# Swapping side chains on a minibinder for a response regulator

The target was a response regulator from Paracoccaceae, possibly a single domain of it.

Target sequence: MNNILQDARVLLVEDEMLICLDIEFMLQELGCKVVGPAATVSKALALIEMEQIDLAVLDVNLGHEKSYPIVDRLTLLDIPLLLSTGYAEIDAPYDDCPRLQKPFSRTQLRDRLIRLRAVALDENGAKHDHQVSP

Starting binder sequence: NNEDDFDGEFEFANPEDRRLLIEVFEILVRRLERYDDPDDLIDFLEDVIDDVESDFVRELFQQLIRILRAAPDGEKKRILYILRKFLRMLRRQ

Co-folded model of the target and the binder:
């Protein structure tokens, strides 16, 4: 069975230590390779500049700061992201980002990441298929 | 070490907090290895929280209670991963 999440490099940004380990476990069980995890905007941005990242899972609130600068950078790079929220209003214009409310199951996480990964892979297309041209 | 970049993000500055966390997490691992009932672990943690003065420790135990409440039956492997990895992080400090 092909798993499109297998070996996908997923940036994880979360500042609550045990919640972070919980999400890390779920990502590993899905076959992903976790980049980070990072607890701060500064560390996350450094990782984005230094590592190859296929997807990201970001908490909106990172202690005293919002993850919005991370969203901006990932969006500029066309890296799909999923916002992990506990309780939080998400401010415009970030309220259109895909989101998943904590606590969530491995199945919920998988289904959302599969959708994000599938869209990203389709847009990047590995081959040009002339049979579908007009 | 590249595998320990995550450990550098979380500092355990208070030695009393670290010692208490190690002691409690070792108990939790032992109980979970013998028993599969997360409700017993939650009850234990709620009893321990009543005596905790540190806001940092209290918040960590509250995170763990949330994880235990969200875990369906049979997620022992997931909970043991969290407990054992966190213990490893604590012991390295």
């Amino acid at each position: 069975m092909n798993n499109i999440l297998q070996d996908a490099r997923v940036l994880l940004v979360e500042d609550e230590m045990l919640i972070c380990l919980d999400i890390e476990f779920m990502l590993q069980e899905l076959g992903c390779k976790v980049v980070g995890p990072a607890a701060t905007v500064s560390k996350a941005l450094a990782l984005i500049e230094m590592e190859q990242i296929d997807l990201a899972v970001l908490d909106v609130n990172l202690g005293h700061e919002k993850s919005y600068p991370i969203v901006d950078r990932l969006t500029l790079l066309d890296i799909p992201l999923l916002l992990s929220t506990g309780y939080a209003e998400i401010d415009a214009p970030y309220d259109d980002c895909p989101r998943l409310q904590k606590p969530f199951s491995r199945t919920q996480l998988r289904d959302r990441l599969i959708r994000l990964r599938a869209v990203a892979l389709d847009e990047n297309g590995a081959k040009h298929d002339h049979q579908v041209s007009p | 070490n590249n595998e320990d970049d995550f450990d550098g993000e979380f500092e355990f500055a208070n030695p009393e907090d670290r010692r208490l966390l190690i002691e409690v997490f070792e108990i939790l691992v032992r109980r979970l290895e013998r028993y599969d009932d997360p409700d017993d672990l939650i009850d234990f943690l709620e009893d321990v929280i009543d005596d905790v003065e540190s806001d940092f420790v209290r918040e960590l135990f509250q995170q763990l209670i949330r994880i235990l409440r969200a875990a369906p039956d049979g997620e022992k492997k997931r909970i043991l991963y969290i407990l054992r990895k966190f213990l490893r992080m604590l012991r390295r400090q």

Every structure and every effect on binding described here came from a computer prediction of the interface, and none was measured.

## 1. Binder Phe6 and Tyr81

The first candidate put tyrosine in place of Phe6, which touched the target's Cys20 and Pro37, and arginine in place of Tyr81, which lay against target Phe25 and hydrogen-bonded to Glu24 and Gln28. The pair was predicted to stabilize the complex, and this became the template for further swaps.

Arg81 kept the Phe25 and Gln28 contacts, while Tyr6 had no steady partner. A positive charge may suit this acidic target helix, but neither swap can be credited alone.

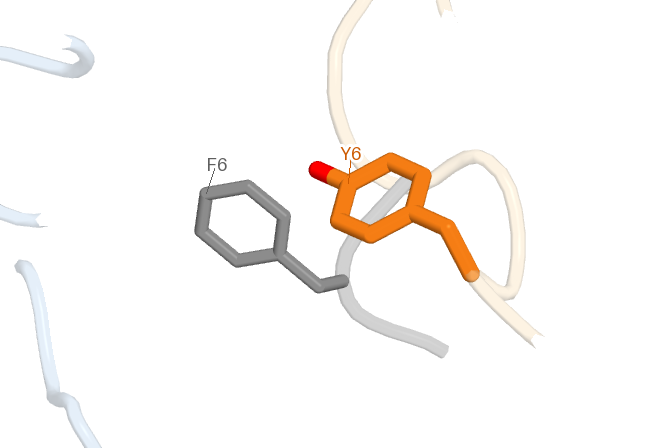
Tyrosine in place of Phe6, with the old binder overlaid on the new pose; close-ups show old side chains in gray, new ones in orange and any nearby target residues in blue. The close-ups each come from a single predicted structure, whose polar contacts are dashed; the text counts only contacts that most of the models share.

## 2. Binder Arg81

Glycine in place of Arg81 removed the side chain that reached the target's Phe25 and Gln28. This was predicted to destabilize the complex, so arginine stayed. Gly81 only grazed Phe25, and the Gln28 hydrogen bond disappeared. Glycine's flexibility may also have loosened the binder's helix.

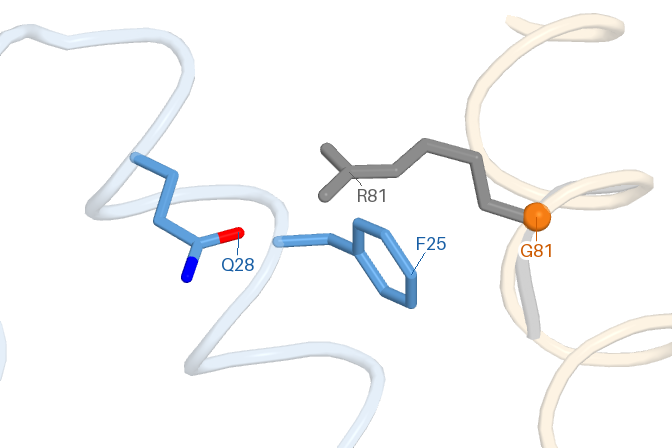
Glycine in place of Arg81, beside target Phe25 and Gln28.

## 3. Binder Arg78 and Ile82

Tryptophan went in place of Arg78 and lysine in place of Ile82. The arginine formed salt bridges with target Asp22 and Glu29 and touched Phe25 and Met26, while the isoleucine met target Leu21, Asp22 and Phe25.

The swaps were predicted to destabilize the complex severely and were dropped. The binder could no longer be placed reliably. Lost salt bridges and a charge in a greasy patch were both plausible causes.

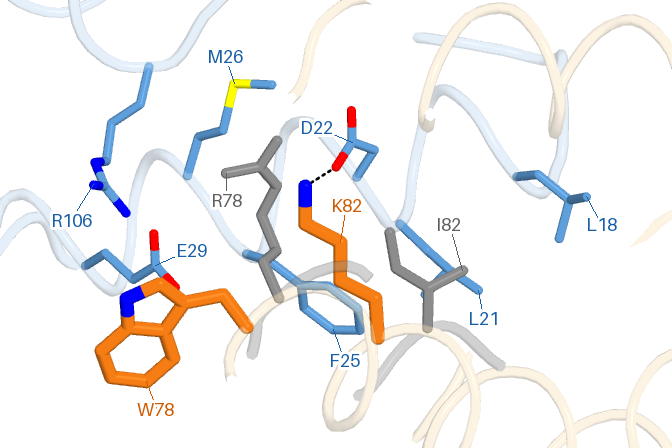
Tryptophan and lysine in place of Arg78 and Ile82, near target Leu21, Asp22, Phe25 and Glu29.

## 4. Binder Phe10

Leucine in place of Phe10 shrank a loop residue that rested on the target's Met17. Predicted stability was essentially unchanged, and the template kept phenylalanine. Leu10 also reached Met17, suggesting that this contact did not require an aromatic ring.

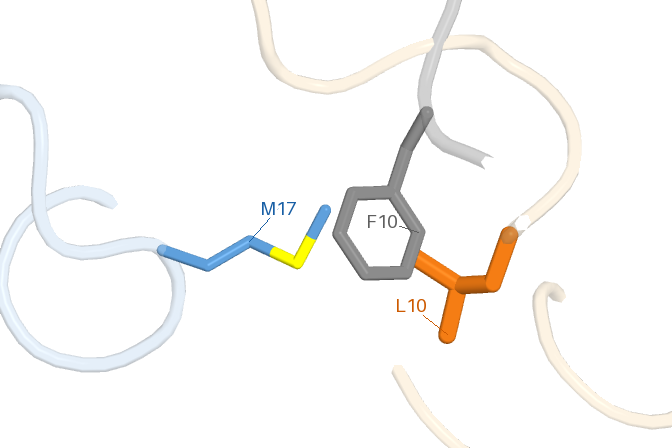
Leucine in place of Phe10 beside target Met17, with the old binder overlaid on the new pose.

## 5. Binder Phe25 and Ala70

This candidate had leucine in place of the binder's own Phe25, which touched target Leu18, and histidine in place of Ala70, which touched target Pro103. Together they were predicted to destabilize the complex, and neither was kept.

His70 still met Pro103, but Leu25 had no steady target contact. Thinner cover over Leu18 may have been the cost, though the bulkier histidine could have contributed.

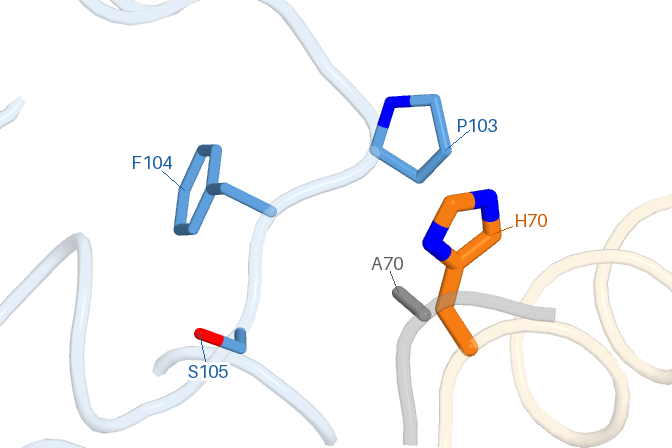
Histidine in place of Ala70, near target Pro103, Phe104 and Ser105.

## 6. Binder Arg78

Methionine in place of Arg78 offered a long, uncharged side chain where the template paired with the target's Asp22 and Glu29. A large destabilization was predicted, and the swap was discarded.

No dependable bound arrangement emerged. Because this swap came alone, it showed how heavily the prediction relied on Arg78, probably for its positive charge.

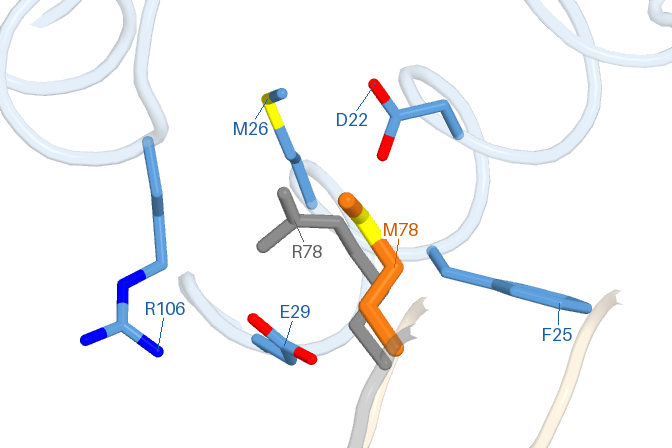
Methionine in place of Arg78, overlaid on the earlier pose near target Asp22, Phe25, Met26 and Glu29.

## 7. Binder Arg81

Phenylalanine went in place of Arg81, the neighbor of target Phe25 and Gln28. It was predicted to destabilize the complex, leaving the template as it was.

The ring still touched Phe25 but could not hydrogen-bond to Gln28. Along with the glycine result, this suggested that the position benefits from both reach and a polar tip.

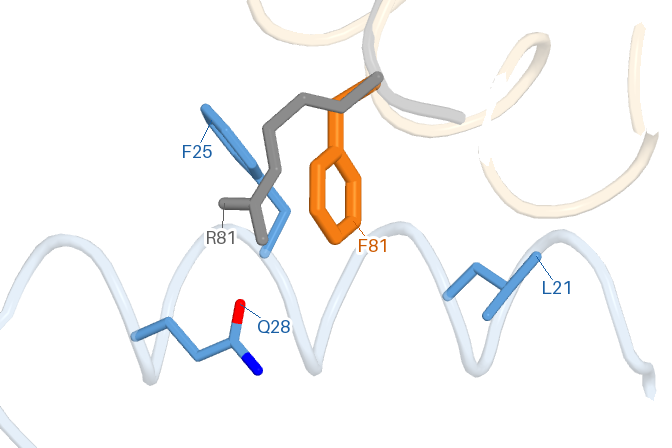
Phenylalanine in place of Arg81, with target Leu21, Phe25 and Gln28.

## 8. Binder Leu60 and Ile67

The binder's fourth helix received asparagine in place of Leu60 and valine in place of Ile67. Both old residues touched target Leu18, and Ile67 also met Ile19 and Asp22. The combination was predicted to destabilize the complex greatly and was set aside.

Asn60 only brushed Leu18, and Val67 no longer reached it. Withdrawing two hydrophobic neighbors probably left that leucine poorly buried.

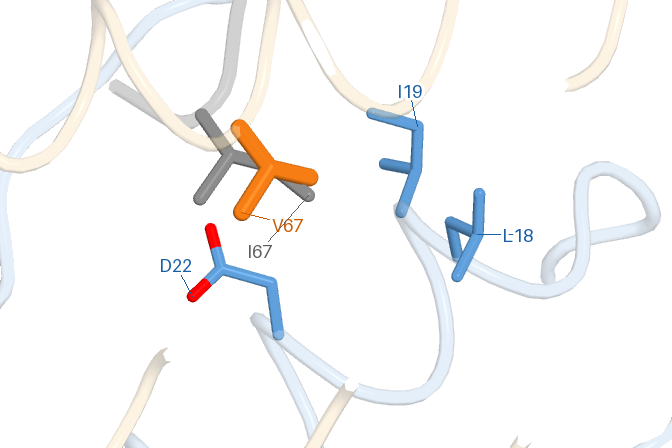
Valine in place of Ile67, near target Leu18, Ile19 and Asp22.

## 9. Binder Ile82

Phenylalanine in place of Ile82 enlarged the side chain facing the target's Leu21, Asp22 and Phe25. The prediction was a destabilized complex, so isoleucine remained.

The ring added a contact with target Leu18, but binder Arg81 lost its bond to Gln28 and binder Lys85 left Leu21. Other contacts formed too, yet the extra bulk may have disturbed an already snug fit.

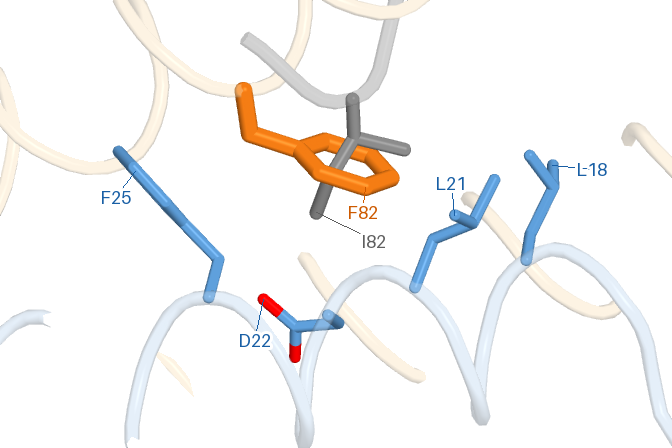
Phenylalanine in place of Ile82, among target Leu18, Leu21, Asp22 and Phe25.

## 10. Binder Glu9

Tyrosine went in place of Glu9, a first-helix residue that only skimmed the target's Lys43 in the template. The swap was predicted to stabilize the complex, and this candidate became the new template.

Tyr9 hydrogen-bonded to the backbone of target Glu14 and settled against Asp15, Met17 and Ala39. It likely helped by turning an underused position into an anchor, and perhaps by removing a negative charge near an acidic loop.

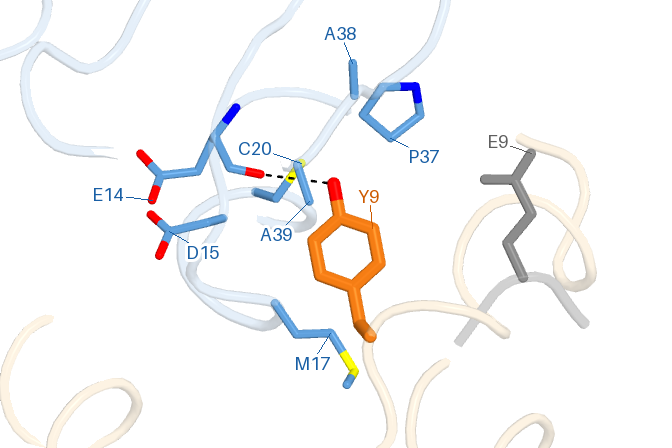
Tyrosine in place of Glu9 near target Glu14, Asp15, Met17 and Ala39, with the old binder overlaid on the new pose.

## 11. Binder Asp7 and Ala71

Alanine in place of Asp7 and methionine in place of Ala71 changed two residues with no steady target partner. They were predicted to destabilize the complex and were not carried forward.

Ala7 still made no lasting contact, and Met71 just grazed target Asp22. Binder Ile67 lost Asp22 and binder Arg78 lost target Phe25, so the swaps may have nudged established contacts aside.

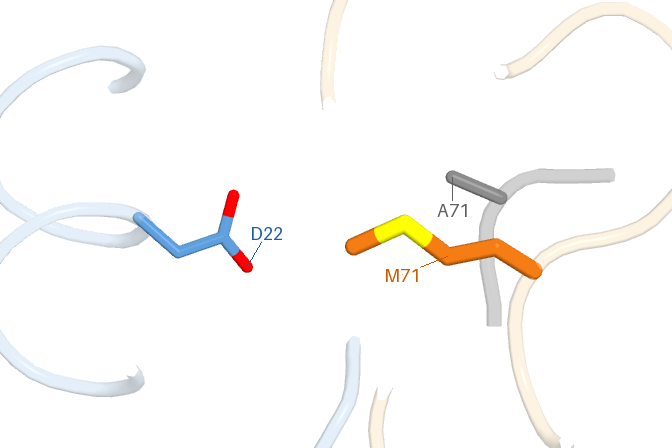
Methionine in place of Ala71, beside target Asp22.

## 12. Binder Tyr9 and Gln63

Here phenylalanine stood in place of Tyr9 and valine in place of Gln63. Both old side chains hydrogen-bonded to the target's backbone, Tyr9 at Glu14 and Gln63 at Met17 and Leu18. The pair was predicted to destabilize the complex, and the template stood.

The new residues retained much of the packing but none of those bonds, and binder Arg66 lost its salt bridge to target Glu16. The missing polar contacts probably mattered, though each swap's share was unclear.

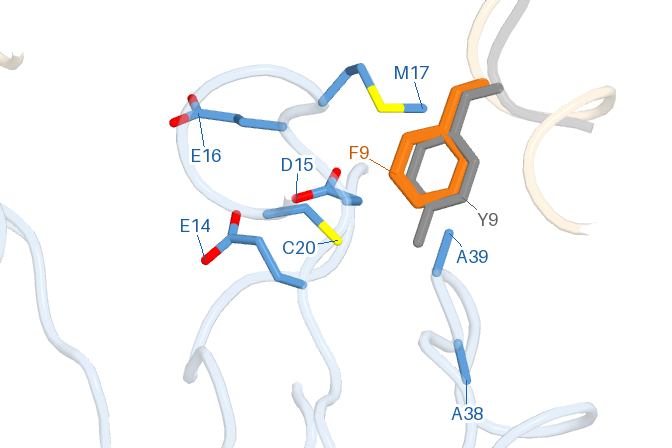
Phenylalanine in place of Tyr9, near target Glu14, Asp15, Met17, Cys20 and Ala39.

## 13. Binder Arg66 and Phe86

Tyrosine in place of Arg66 replaced the salt-bridge partner of target Glu16, while histidine in place of Phe86 altered a ring lying on target Met17 and Leu18. These swaps were predicted to destabilize the complex sharply and were rejected.

The binder's position became too uncertain to read contacts from. Either the lost charge pair or a more polar ring on the hydrophobic patch could have been responsible.

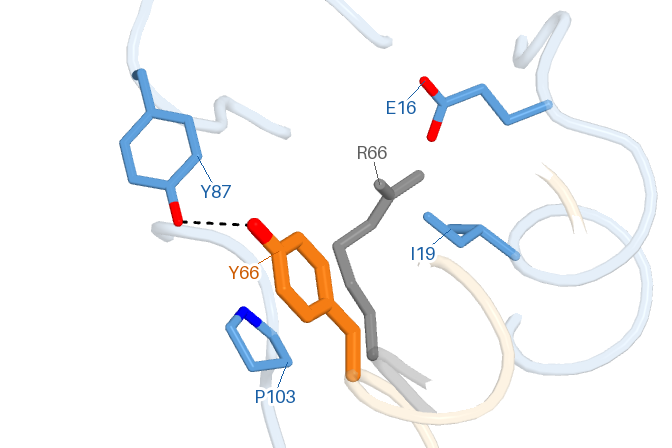
Tyrosine in place of Arg66, with target Glu16, Ile19, Tyr87 and Pro103.

## 14. Binder Glu11

Valine went in place of Glu11, a loop residue without a lasting target contact. It was predicted to destabilize the complex strongly, so glutamate stayed.

Val11 had no steady partner either, and the contacts did not explain the result. One possibility was that valine changed the shape of the loop following binder Tyr9.

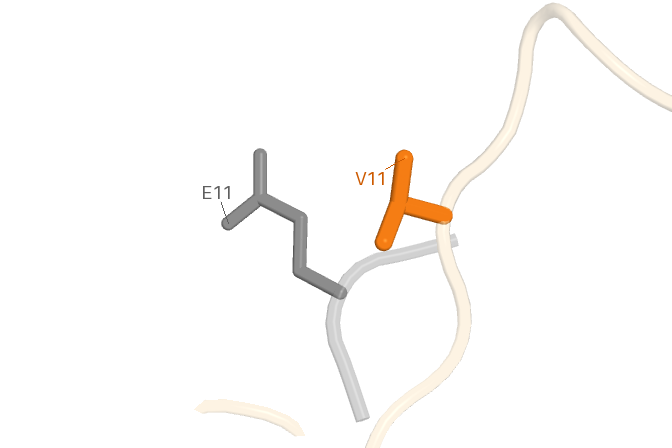
Valine in place of Glu11, with no target residue close enough to draw.

## 15. Binder Met89

Valine in place of Met89 shortened a fifth-helix residue that lightly touched the target's Met17 and Leu21. The complex was predicted to be destabilized, and the swap was left behind.

Val89 sat against Met17, so the contacts offered no clear cause. Valine's weaker preference for helices may have played a part.

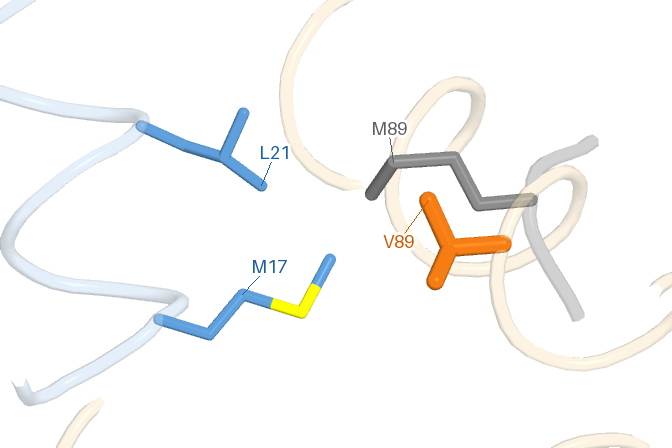
Valine in place of Met89, beside target Met17 and Leu21.

## 16. Binder Ile67

Valine in place of Ile67 now came alone, trimming one carbon from the side chain that met target Leu18, Ile19 and Asp22. This was predicted to destabilize the complex, and isoleucine was retained.

Val67 again fell short of Leu18, the likely cause. The penalty was smaller than in candidate 8, hinting that Asn60 had added to it there, although the templates differed.

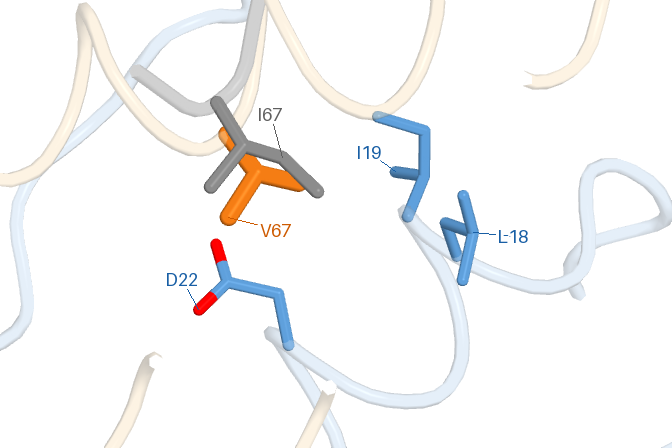
Valine in place of Ile67, facing target Leu18, Ile19 and Asp22.

## 17. Binder Phe10 and Lys85

Isoleucine went in place of both Phe10, which touched target Met17, and Lys85, which lay across target Leu21 and Phe25. The candidate was predicted to destabilize the complex by a wide margin and was dropped.

Ile10 lost Met17, Ile85 kept only Phe25, and binder Tyr9 lost its bond to target Glu14. Since leucine had been tolerated at position 10, side-chain shape may matter there, but the swap at 85 could also have been to blame.

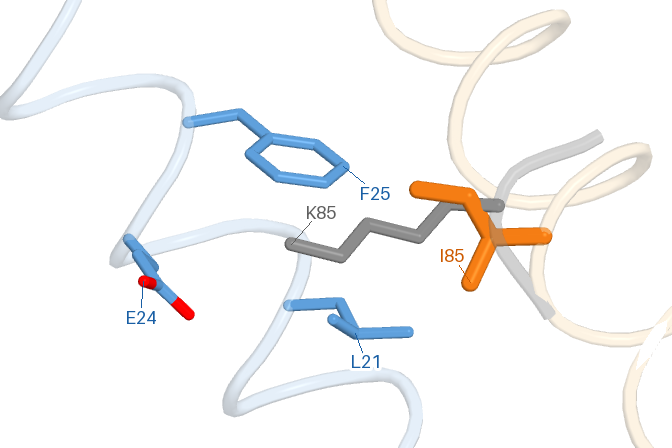
Isoleucine in place of Lys85, near target Leu21, Glu24 and Phe25.

## 18. Binder Glu59

Asparagine in place of Glu59 neutralized a fourth-helix residue with no regular target contact. Predicted stability stayed about level, and the template was kept.

Asn59 brushed target Glu16, and binder Gln63 regained a hydrogen bond to the backbone of target Ile19. The position seemed too peripheral for this change to matter.

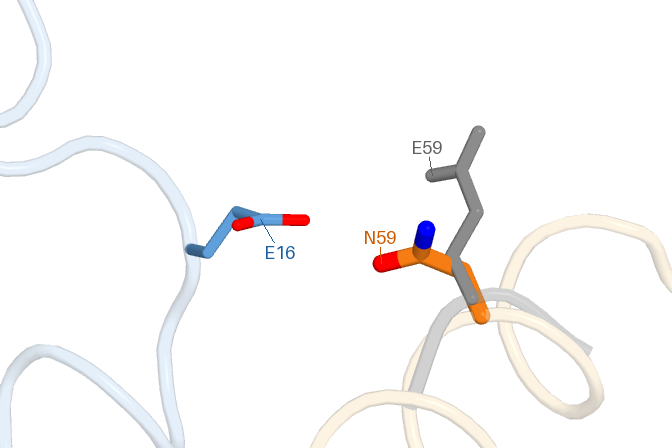
Asparagine in place of Glu59, beside target Glu16.

## The final design and what the target wants

Candidate 10 was the best overall, with tyrosine in place of both Phe6 and Glu9 and arginine in place of Tyr81. Together these swaps were predicted to stabilize the complex greatly relative to the start, and the interface was modelled with confidence.

Final binder sequence: NNEDDYDGYFEFANPEDRRLLIEVFEILVRRLERYDDPDDLIDFLEDVIDDVESDFVRELFQQLIRILRAAPDGEKKRILRILRKFLRMLRRQ

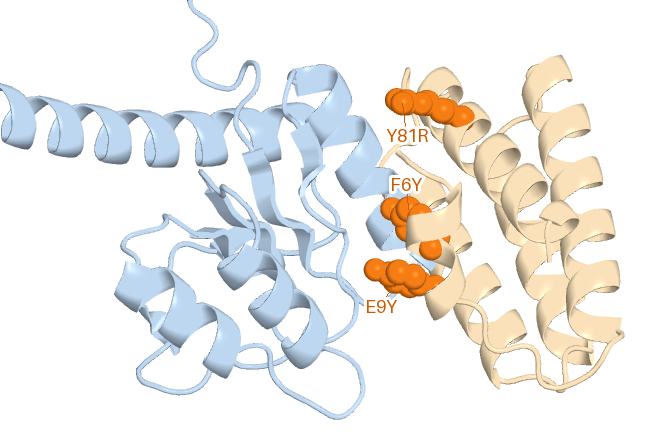
The final complex, with the target in pale blue, the binder in pale orange and the side chains that differ from the start as orange spheres.

The predictions favored close hydrophobic cover over the target's Met17, Leu18, Ile19 and Leu21, supplied by binder Phe10, Phe25, Phe56, Leu60, Ile67, Ile82 and Phe86. Fit appeared to matter: isoleucine beat the smaller valine at 67 and the larger phenylalanine at 82, whereas position 10 accepted leucine.

Around that patch, they favored positive side chains facing the acidic target. Binder Arg78, paired with target Asp22, had the clearest support, followed by Arg81 against target Phe25 and Gln28. Binder Arg66 bridged to target Glu16 but was never changed alone.

They also favored side chains that both pack and hydrogen-bond, notably binder Tyr9 and probably Gln63, each bonded to the target's backbone. In the final model, binder Tyr6 likewise bonded to target Glu24 while touching Cys20 and its neighbors.

The predictions argued against neutralizing Arg78, uncovering target Leu18 or stripping away those backbone bonds. They also warned against assuming that a residue without target contacts, such as binder Glu11, is free to change.